Redesigning a minibinder for bacterial translation initiation factor IF-1

The target is bacterial translation initiation factor IF-1: MSRDDLIQLDGTVVEVLTDGNFKVETDTGQALLARLAGKLRKFRIRVILGDRVTVGVSPYDPSHGLILHRHREDNRGPAGPPPRRGNRR

The starting minibinder is: GEEEEEEEEEIRRALRVWFRQLLMFYRQVLKLRRKGNKRGARRLKRQFDRFIATLKRTRIFRLFRRRSGRRSRRAFDNATREVERAFRRALQ

Modelled complex:
């Protein structure tokens, strides 16, 4: 899987779909459909609603892509920390 | 030849996407500036810089730089500079 042919955009998971897809809204307001990259699946990285992610998208069509990286929350933001630190640390 | 026409169409298709992305960054930074949200603008600037850096590594962008006419390259560079100016204003 060549990462050199993907543009990277950041966004938030706004919907988790039943077919292993995620709806991501980029920080510029664009919605796209993404799947976990094989590396994240291999390491059993779970992505849930509200997670911050980097997606790699085609330079020809940014409406579909791969979640390349799940961000950790910086400083716990205004929503506050979860009761336990799960997969977001 | 036929290969050259396919490359030109490929580049045109990609350029439309890239200009759209530049426009989306432009609109968002103007919104953040209106709100006075400098922290959001700094975060978006890092994302913009990564978008540009990763775009420049793609095969199709390299093809664009080699094969496009000067006018197309200048138009893309000018649009990028407009977005960068908007960030500078938002971060003042």
């Amino acid at each position: 899987m060549s990462r050199d042919d993907l543009i990277q955009l950041d966004g938030t998971v706004v919907e988790v779909l039943t077919d292993g897809n995620f709806k991501v809204e980029t920080d510029t307001g664009q919605a796209l459909l993404a799947r976990l990259a094989g590396k994240l699946r291999k390491f059993r990285i779970r992505v849930i609603l509200g997670d911050r992610v980097t997606v790699g998208v085609s330079p020809y069509d940014p409406s579909h892509g791969l979640i390349l990286h799940r961000h950790r929350e910086d400083n716990r933001g205004p929503a506050g920390p979860p009761p336990r630190r799960g997969n977001r640390r | 030849g036929e290969e050259e026409e396919e490359e030109e169409e490929e580049i045109r298709r990609a350029l439309r996407v890239w200009f759209r992305q530049l426009l989306m960054f432009y609109r968002q930074v103007l919104k953040l500036r209106r709100k006075g949200n400098k922290r959001g603008a700094r975060r978006l600037k890092r994302q913009f810089d990564r978008f540009i850096a990763t775009l420049k590594r793609t095969r199709i962008f390299r093809l664009f730089r080699r094969r496009s006419g000067r006018r197309s390259r200048r138009a893309f560079d000018n649009a990028t500079r407009e977005v960068e100016r908007a960030f500078r204003r938002a971060l003042q």

All structures and binding outcomes here are computational predictions, and none has been measured.

1. In the presence of Val17Thr, predicted binding to the target falls sharply. Val17, on the binder's first helix, rests against Tyr60 and Pro62 in a target loop. Threonine is nearly the same size but trades a methyl group for a hydroxyl, and it finds no stable contact. The binder shifts, and the backbone of its Arg59 loses a hydrogen bond to the target's Asp5. The tyrosine and proline rings probably need a fully nonpolar partner here. The starting design remains the current lead.

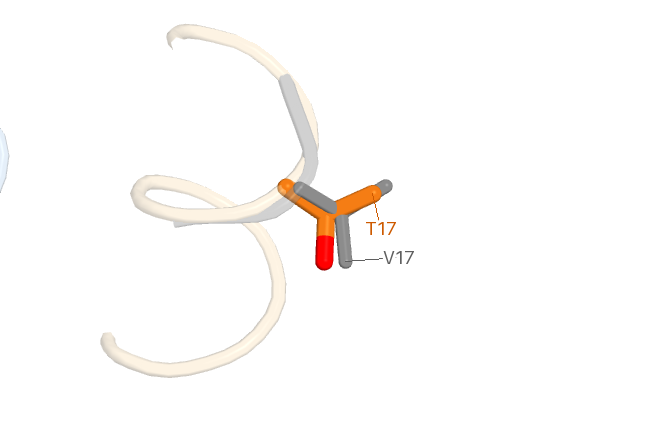
Val17Thr with the old binder overlaid on the new pose, the old side chain in gray and the new in orange; target residues, blue in these close-ups, are too distant to be drawn here. Only one of the repeated predictions is pictured each time, with dashes for its possible hydrogen bonds; some don't hold up in repeat predictions, and the text doesn't count them.

2. Against the target, the Phe51Met variant is predicted to perform better than the current lead. Phe51, on the binder's second helix, lies against Ile7 and Leu9 of a target strand, and methionine keeps both partners. Elsewhere, the binder's Trp18 stops packing against the target's Pro59. The contacts offer no obvious reason for the gain, though a slimmer, more flexible side chain may fit this hydrophobic patch more easily than a rigid ring. Met51 is carried forward.

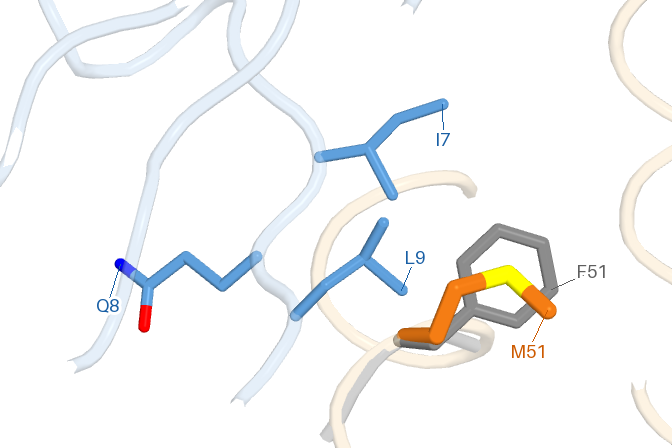
Phe51Met beside the target's Ile7, Gln8 and Leu9.

3. For binding to the target, Arg13Trp + Ala14Leu is predicted to be very harmful. Both positions are on the first helix near the target's Tyr60, which Arg13 only grazes and Ala14 sits against. After the swaps, the binder has no reliable predicted placement, so there are no new contacts to read. The extra bulk may crowd the tyrosine's loop, but neither swap can be blamed individually. Both are dropped.

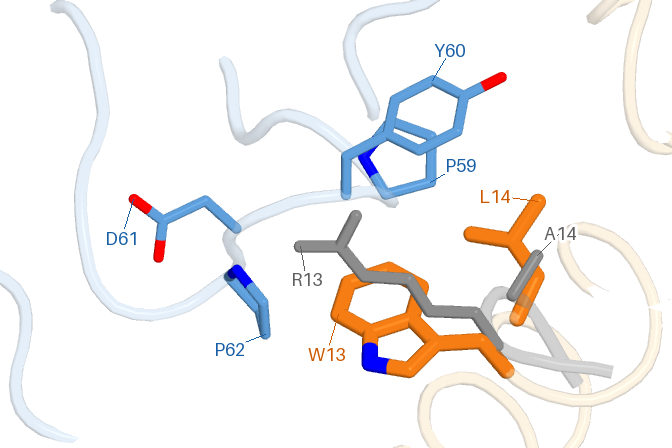
Arg13Trp + Ala14Leu near the target's Pro59, Tyr60, Asp61 and Pro62.

4. Think of Arg43Tyr + Arg57Gln as a major downgrade to predicted binding. These second-helix arginines sit at the fringe of the interface, Arg43 brushing the target's Asp27 and Arg57 its Asp4. Neither replacement holds a contact, and the binder adopts a different pose. Opposite charges attract even without close packing, so removing positive charge near these aspartates may be the problem, although either swap could account for it. The current lead stays.

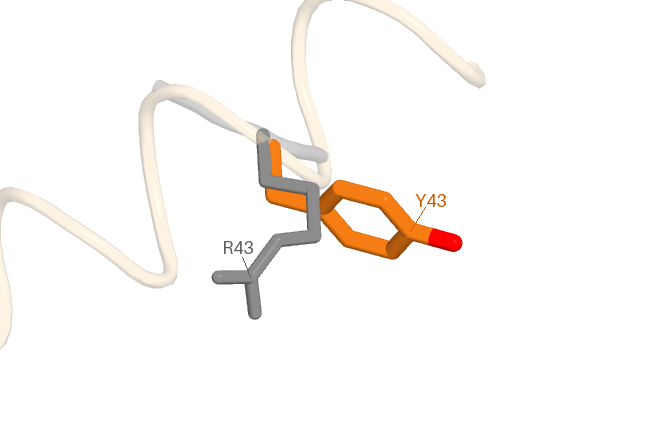
Arg43Tyr with the old binder overlaid on the new pose, and no target residue near enough to be drawn.

5. With Leu44His + Gln47His, modelled binding appears greatly diminished. On the second helix, Leu44 lightly touches the target's Asp27 and Thr28, while Gln47 packs against the target's Asp10 and Asp27 and forms a hydrogen bond with the latter. Neither histidine keeps a lasting contact, and the binder docks differently. Stiff, polar rings may fit poorly where these more pliable side chains sat, but their separate effects are unknown. The pair is discarded.

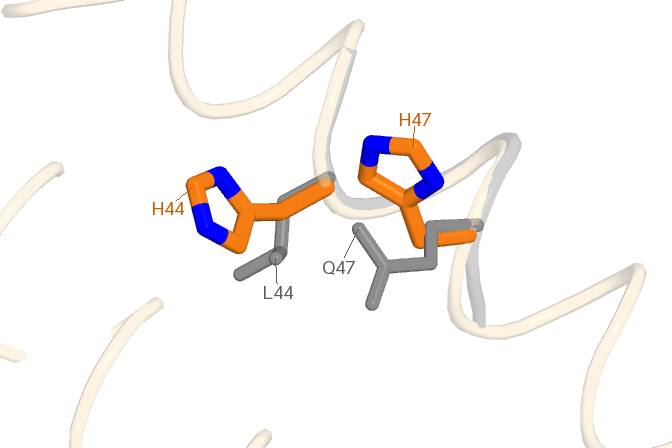
Leu44His + Gln47His with the old binder overlaid on the new pose, and no target residue within drawing range.

6. The Met24Leu + Met51Thr variant is predicted to perform on par with the current lead. On the first helix, Leu24 inherits methionine's contacts with the target's Thr28 and Gln30. Thr51 keeps the target's Ile7, gives up Leu9 and adds a hydrogen bond to the backbone of Gln8.

The rest of the first helix adjusts too. The binder's Arg13 and Trp18 now pack against the target's Pro59 and Ile7, respectively, while its Glu10 and Ala14 let go of the target's Tyr60. Glu10 also ends up near the target's Asp5, a like charge. These gains and losses may roughly cancel, and neither swap is kept.

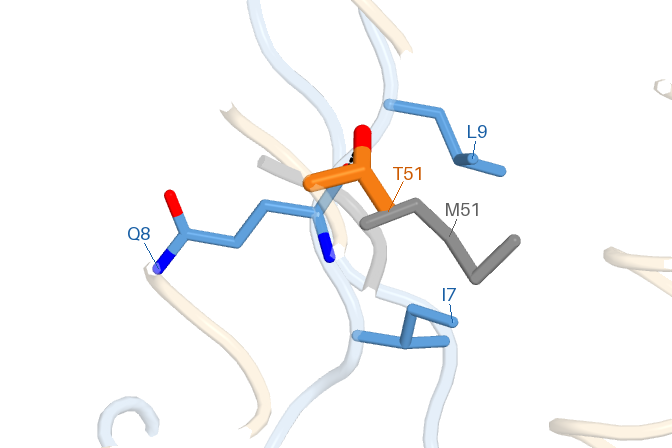
Met51Thr alongside the target's Ile7, Gln8 and Leu9.

7. For predicted binding, Thr58Ile is inconsequential. Thr58 sits in the loop after the binder's second helix, against the target's Asp5 and Pro59, and isoleucine retains only Asp5. The binder's Trp18 also loses its hydrogen bond to the target's Pro59 backbone, Met51 parts from the target's Leu9, and the binder's Thr54 parts from Ile7. The contacts do not explain why these losses cost so little, but threonine's hydroxyl seems dispensable. The current lead keeps Thr58.

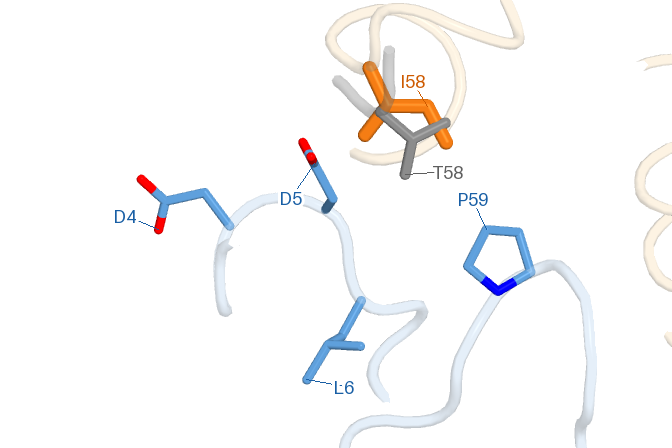
Thr58Ile near the target's Asp4, Asp5, Leu6 and Pro59.

8. Think of Gln47Thr as a neutral swap for predicted binding. The shorter threonine still meets the target's Asp10 but loses both the packing and the hydrogen bond that glutamine has with the target's Asp27. That bond therefore looks optional, perhaps because water can satisfy these polar groups about as well. It also suggests that losing this bond is not enough to explain the histidine pair's result. Gln47 stays.

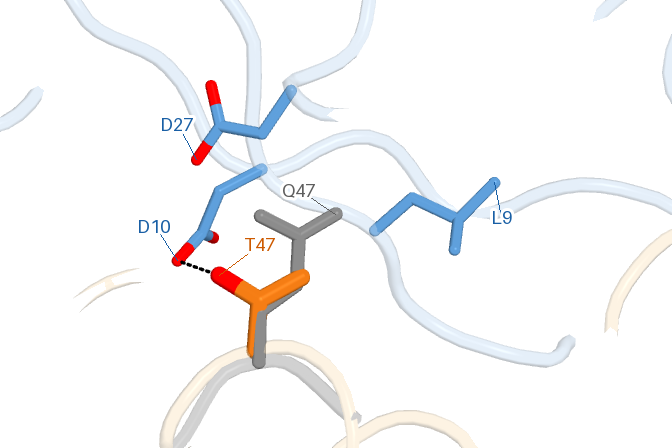
Gln47Thr facing the target's Leu9, Asp10 and Asp27.

9. In the presence of Phe25Glu, predicted binding drops steeply. Phe25, on the first helix, covers the target's Leu9 and Thr28. With glutamate there, no convincing bound arrangement emerges. The swap probably hurts by removing a broad hydrophobic surface and putting a negative charge against a leucine, with the target's acidic Asp10 and Asp27 close by. Phe25 is retained.

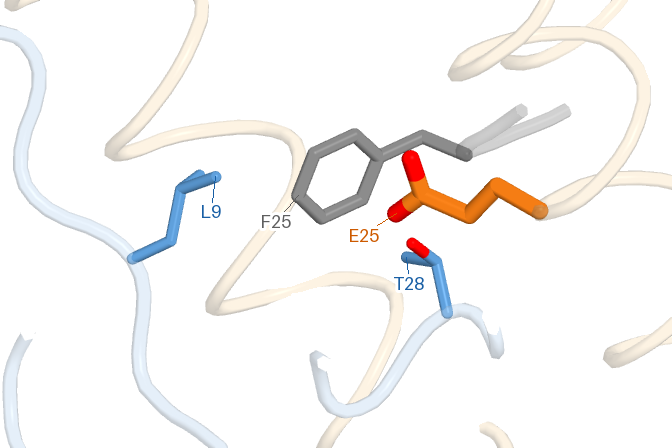
Phe25Glu with the target's Leu9 and Thr28.

10. Against the target, the Gln21Leu variant is predicted to outperform the current lead. Gln21, on the first helix, forms a hydrogen bond with the target's Gln30. Leucine gives that up and makes only glancing contact with the target's Ile7. So light a touch hardly explains the gain, but a nonpolar side chain may be easier to bury beside Ile7 than an amide that has to shed its water. Leu21 joins Met51 in the current lead.

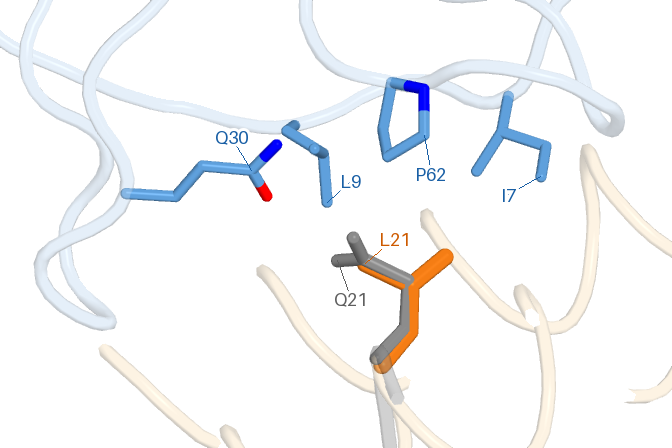
Gln21Leu among the target's Ile7, Leu9, Gln30 and Pro62.

11. For binding to the target, Arg20Tyr + Met24Gly is predicted to be beneficial. The positions are one turn apart on the first helix. Arg20 has no consistent partner, whereas Tyr20 packs against the target's Gln30 and Pro62 and forms a hydrogen bond to Gln30 through its own backbone. Gly24 keeps only a trace of methionine's contact with the target's Thr28 and Gln30.

Meanwhile, the binder's Leu21 settles against the target's Ile7, and Trp18 loses its hydrogen bond to the target's Pro59 backbone. Glycine may let the helix approach more closely while tyrosine supplies new surface, but this variant cannot divide the credit. Both swaps are carried forward.

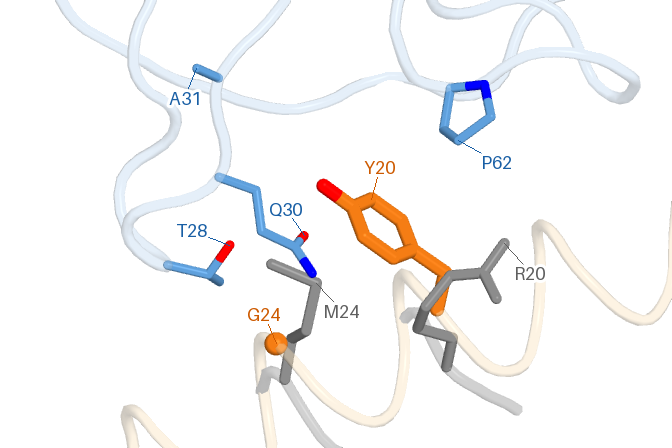
Arg20Tyr + Met24Gly next to the target's Thr28, Gln30, Ala31 and Pro62.

12. Think of Leu21Ala as a large downgrade to modelled binding. Leu21 now packs against the target's Ile7, while alanine only skims Ile7 and Gln30. Farther along the helix, the binder's Glu10 and Val17 both lose their hold on the target's Tyr60. Taken with the glutamine result, this suggests that position 21 needs a side chain that is both hydrophobic and large enough to fill the space. Leu21 stays.

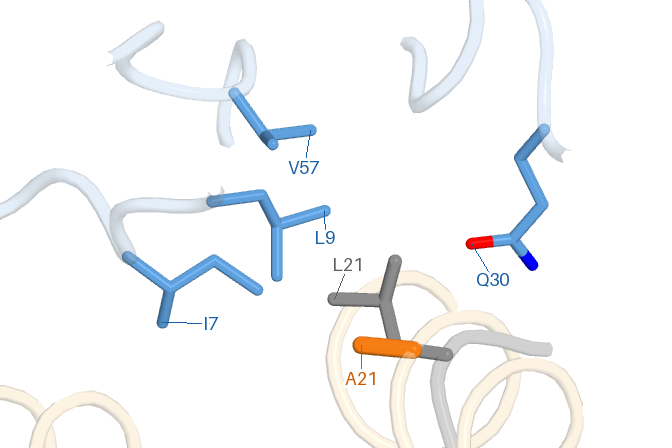
Leu21Ala surrounded by the target's Ile7, Leu9, Gln30 and Val57.

13. With Arg59Met, predicted binding appears much weaker. Arg59, at the start of the binder's third helix, makes only faint contact with the target's Tyr60 in the current lead, and methionine does no more with the target's Pro59. The larger changes are on the first helix: Glu10 loses its hydrogen bond to the target's Tyr60, Arg13 leaves that same ring, and Tyr20 leaves the target's Pro62. Methionine is long but uncharged, so the arginine's positive charge may help position the binder near the target's acidic Asp5. The swap is dropped.

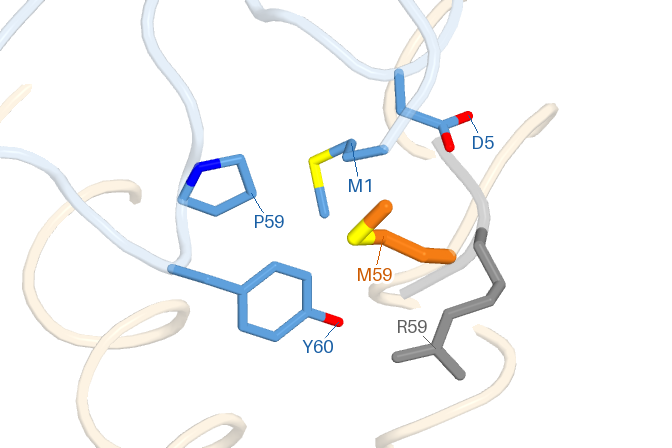
Arg59Met near the target's Met1, Asp5, Pro59 and Tyr60.

14. The Tyr20Leu variant is predicted to perform far worse than the current lead. Leucine loses the backbone hydrogen bond to the target's Gln30 and scarcely reaches Gln30 or Pro62. A long, flat aromatic side chain probably spans these residues in a way that a shorter, branched one cannot. Because Gly24 is unchanged, this variant shows that tyrosine matters in the current lead, while leaving glycine's own contribution open. Tyr20 is kept.

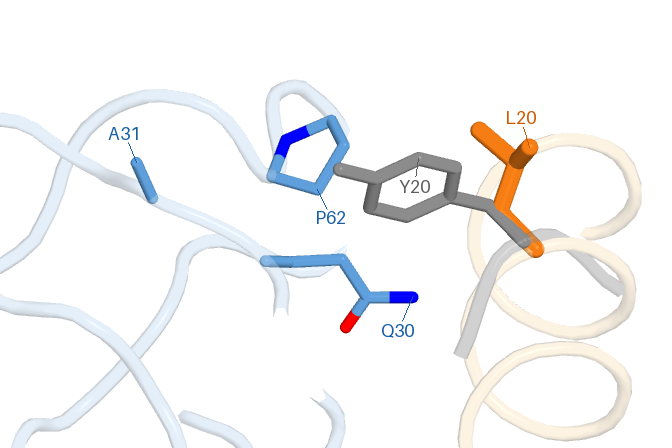
Tyr20Leu beside the target's Gln30, Ala31 and Pro62.

15. For predicted binding, Arg59Lys makes little difference. Arginine's faint contact with the target's Tyr60 disappears, and lysine finds no regular partner of its own. Yet lysine preserves the positive charge that methionine lacks. The comparison suggests that charge matters more at this position than any particular contact. The current lead keeps Arg59.

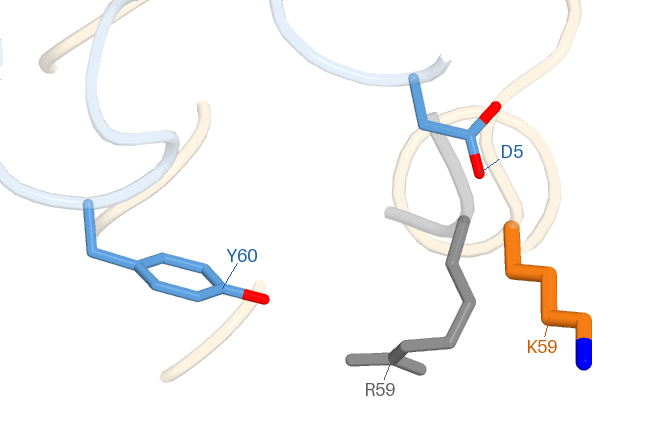
Arg59Lys with the target's Asp5 and Tyr60.

16. Think of Gln28Lys + Met51Ala as roughly neutral for predicted binding. On the binder's first helix, Lys28 packs against the target's Thr28 just as glutamine does. On the second, Ala51 retains only a slight touch of the target's Ile7, which methionine packs against. As with threonine earlier, position 51 seems to tolerate a smaller side chain, though in both cases the accompanying swap could be masking a cost. Neither swap is adopted.

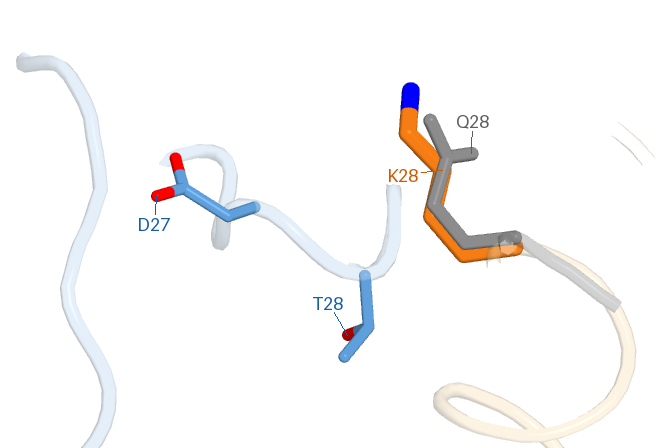
Gln28Lys by the target's Asp27 and Thr28.

The best design overall carries Arg20Tyr + Gln21Leu + Met24Gly + Phe51Met. It is predicted to bind far better than the starting design, and its interface is modelled with confidence.

Its sequence is: GEEEEEEEEEIRRALRVWFYLLLGFYRQVLKLRRKGNKRGARRLKRQFDRMIATLKRTRIFRLFRRRSGRRSRRAFDNATREVERAFRRALQ

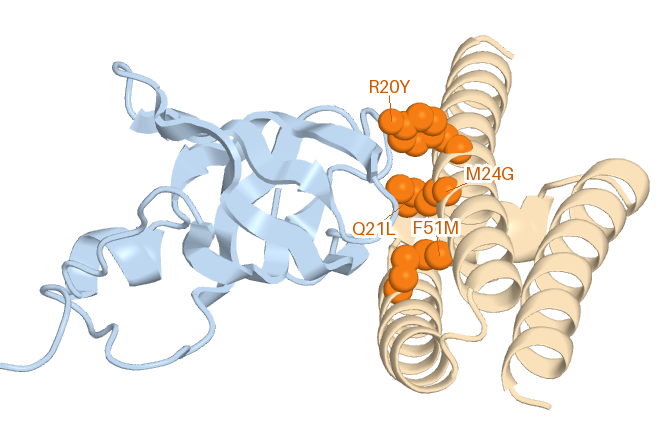
The whole final complex, with the target in pale blue, the binder in pale orange and the side chains that differ from the start as orange spheres.

So what does IF-1 want from a binder? The predictions favor nonpolar cover for the target's Ile7 and Leu9 and for its Tyr60 and Pro62 loop, supplied mainly by the binder's first helix. That means nonpolar Val17 against the loop, aromatic Tyr20 across the target's Gln30 and Pro62, a full-sized hydrophobic Leu21 against Ile7, and Phe25 over the target's Leu9 and Thr28. Glycine at binder position 24 works alongside Tyr20, and methionine is preferred to phenylalanine at 51.

Around that core, the predictions favor a positive charge at binder position 59, either arginine or lysine. The final model also has a salt bridge from the binder's Arg50 to the target's Asp10 and a hydrogen bond from the binder's Glu10 to the target's Tyr60, though no swap tests either directly. Binder positions 47 and 58 each accept a substitution, and 28 and 51 appear flexible in paired swaps.

The predictions argue against adding polarity at binder position 17 or negative charge at 25, shrinking 20 or 21, and neutralizing 59. They also disfavor, as pairs, bulkier residues at 13 and 14, histidines at 44 and 47, and the loss of the arginines at 43 and 57.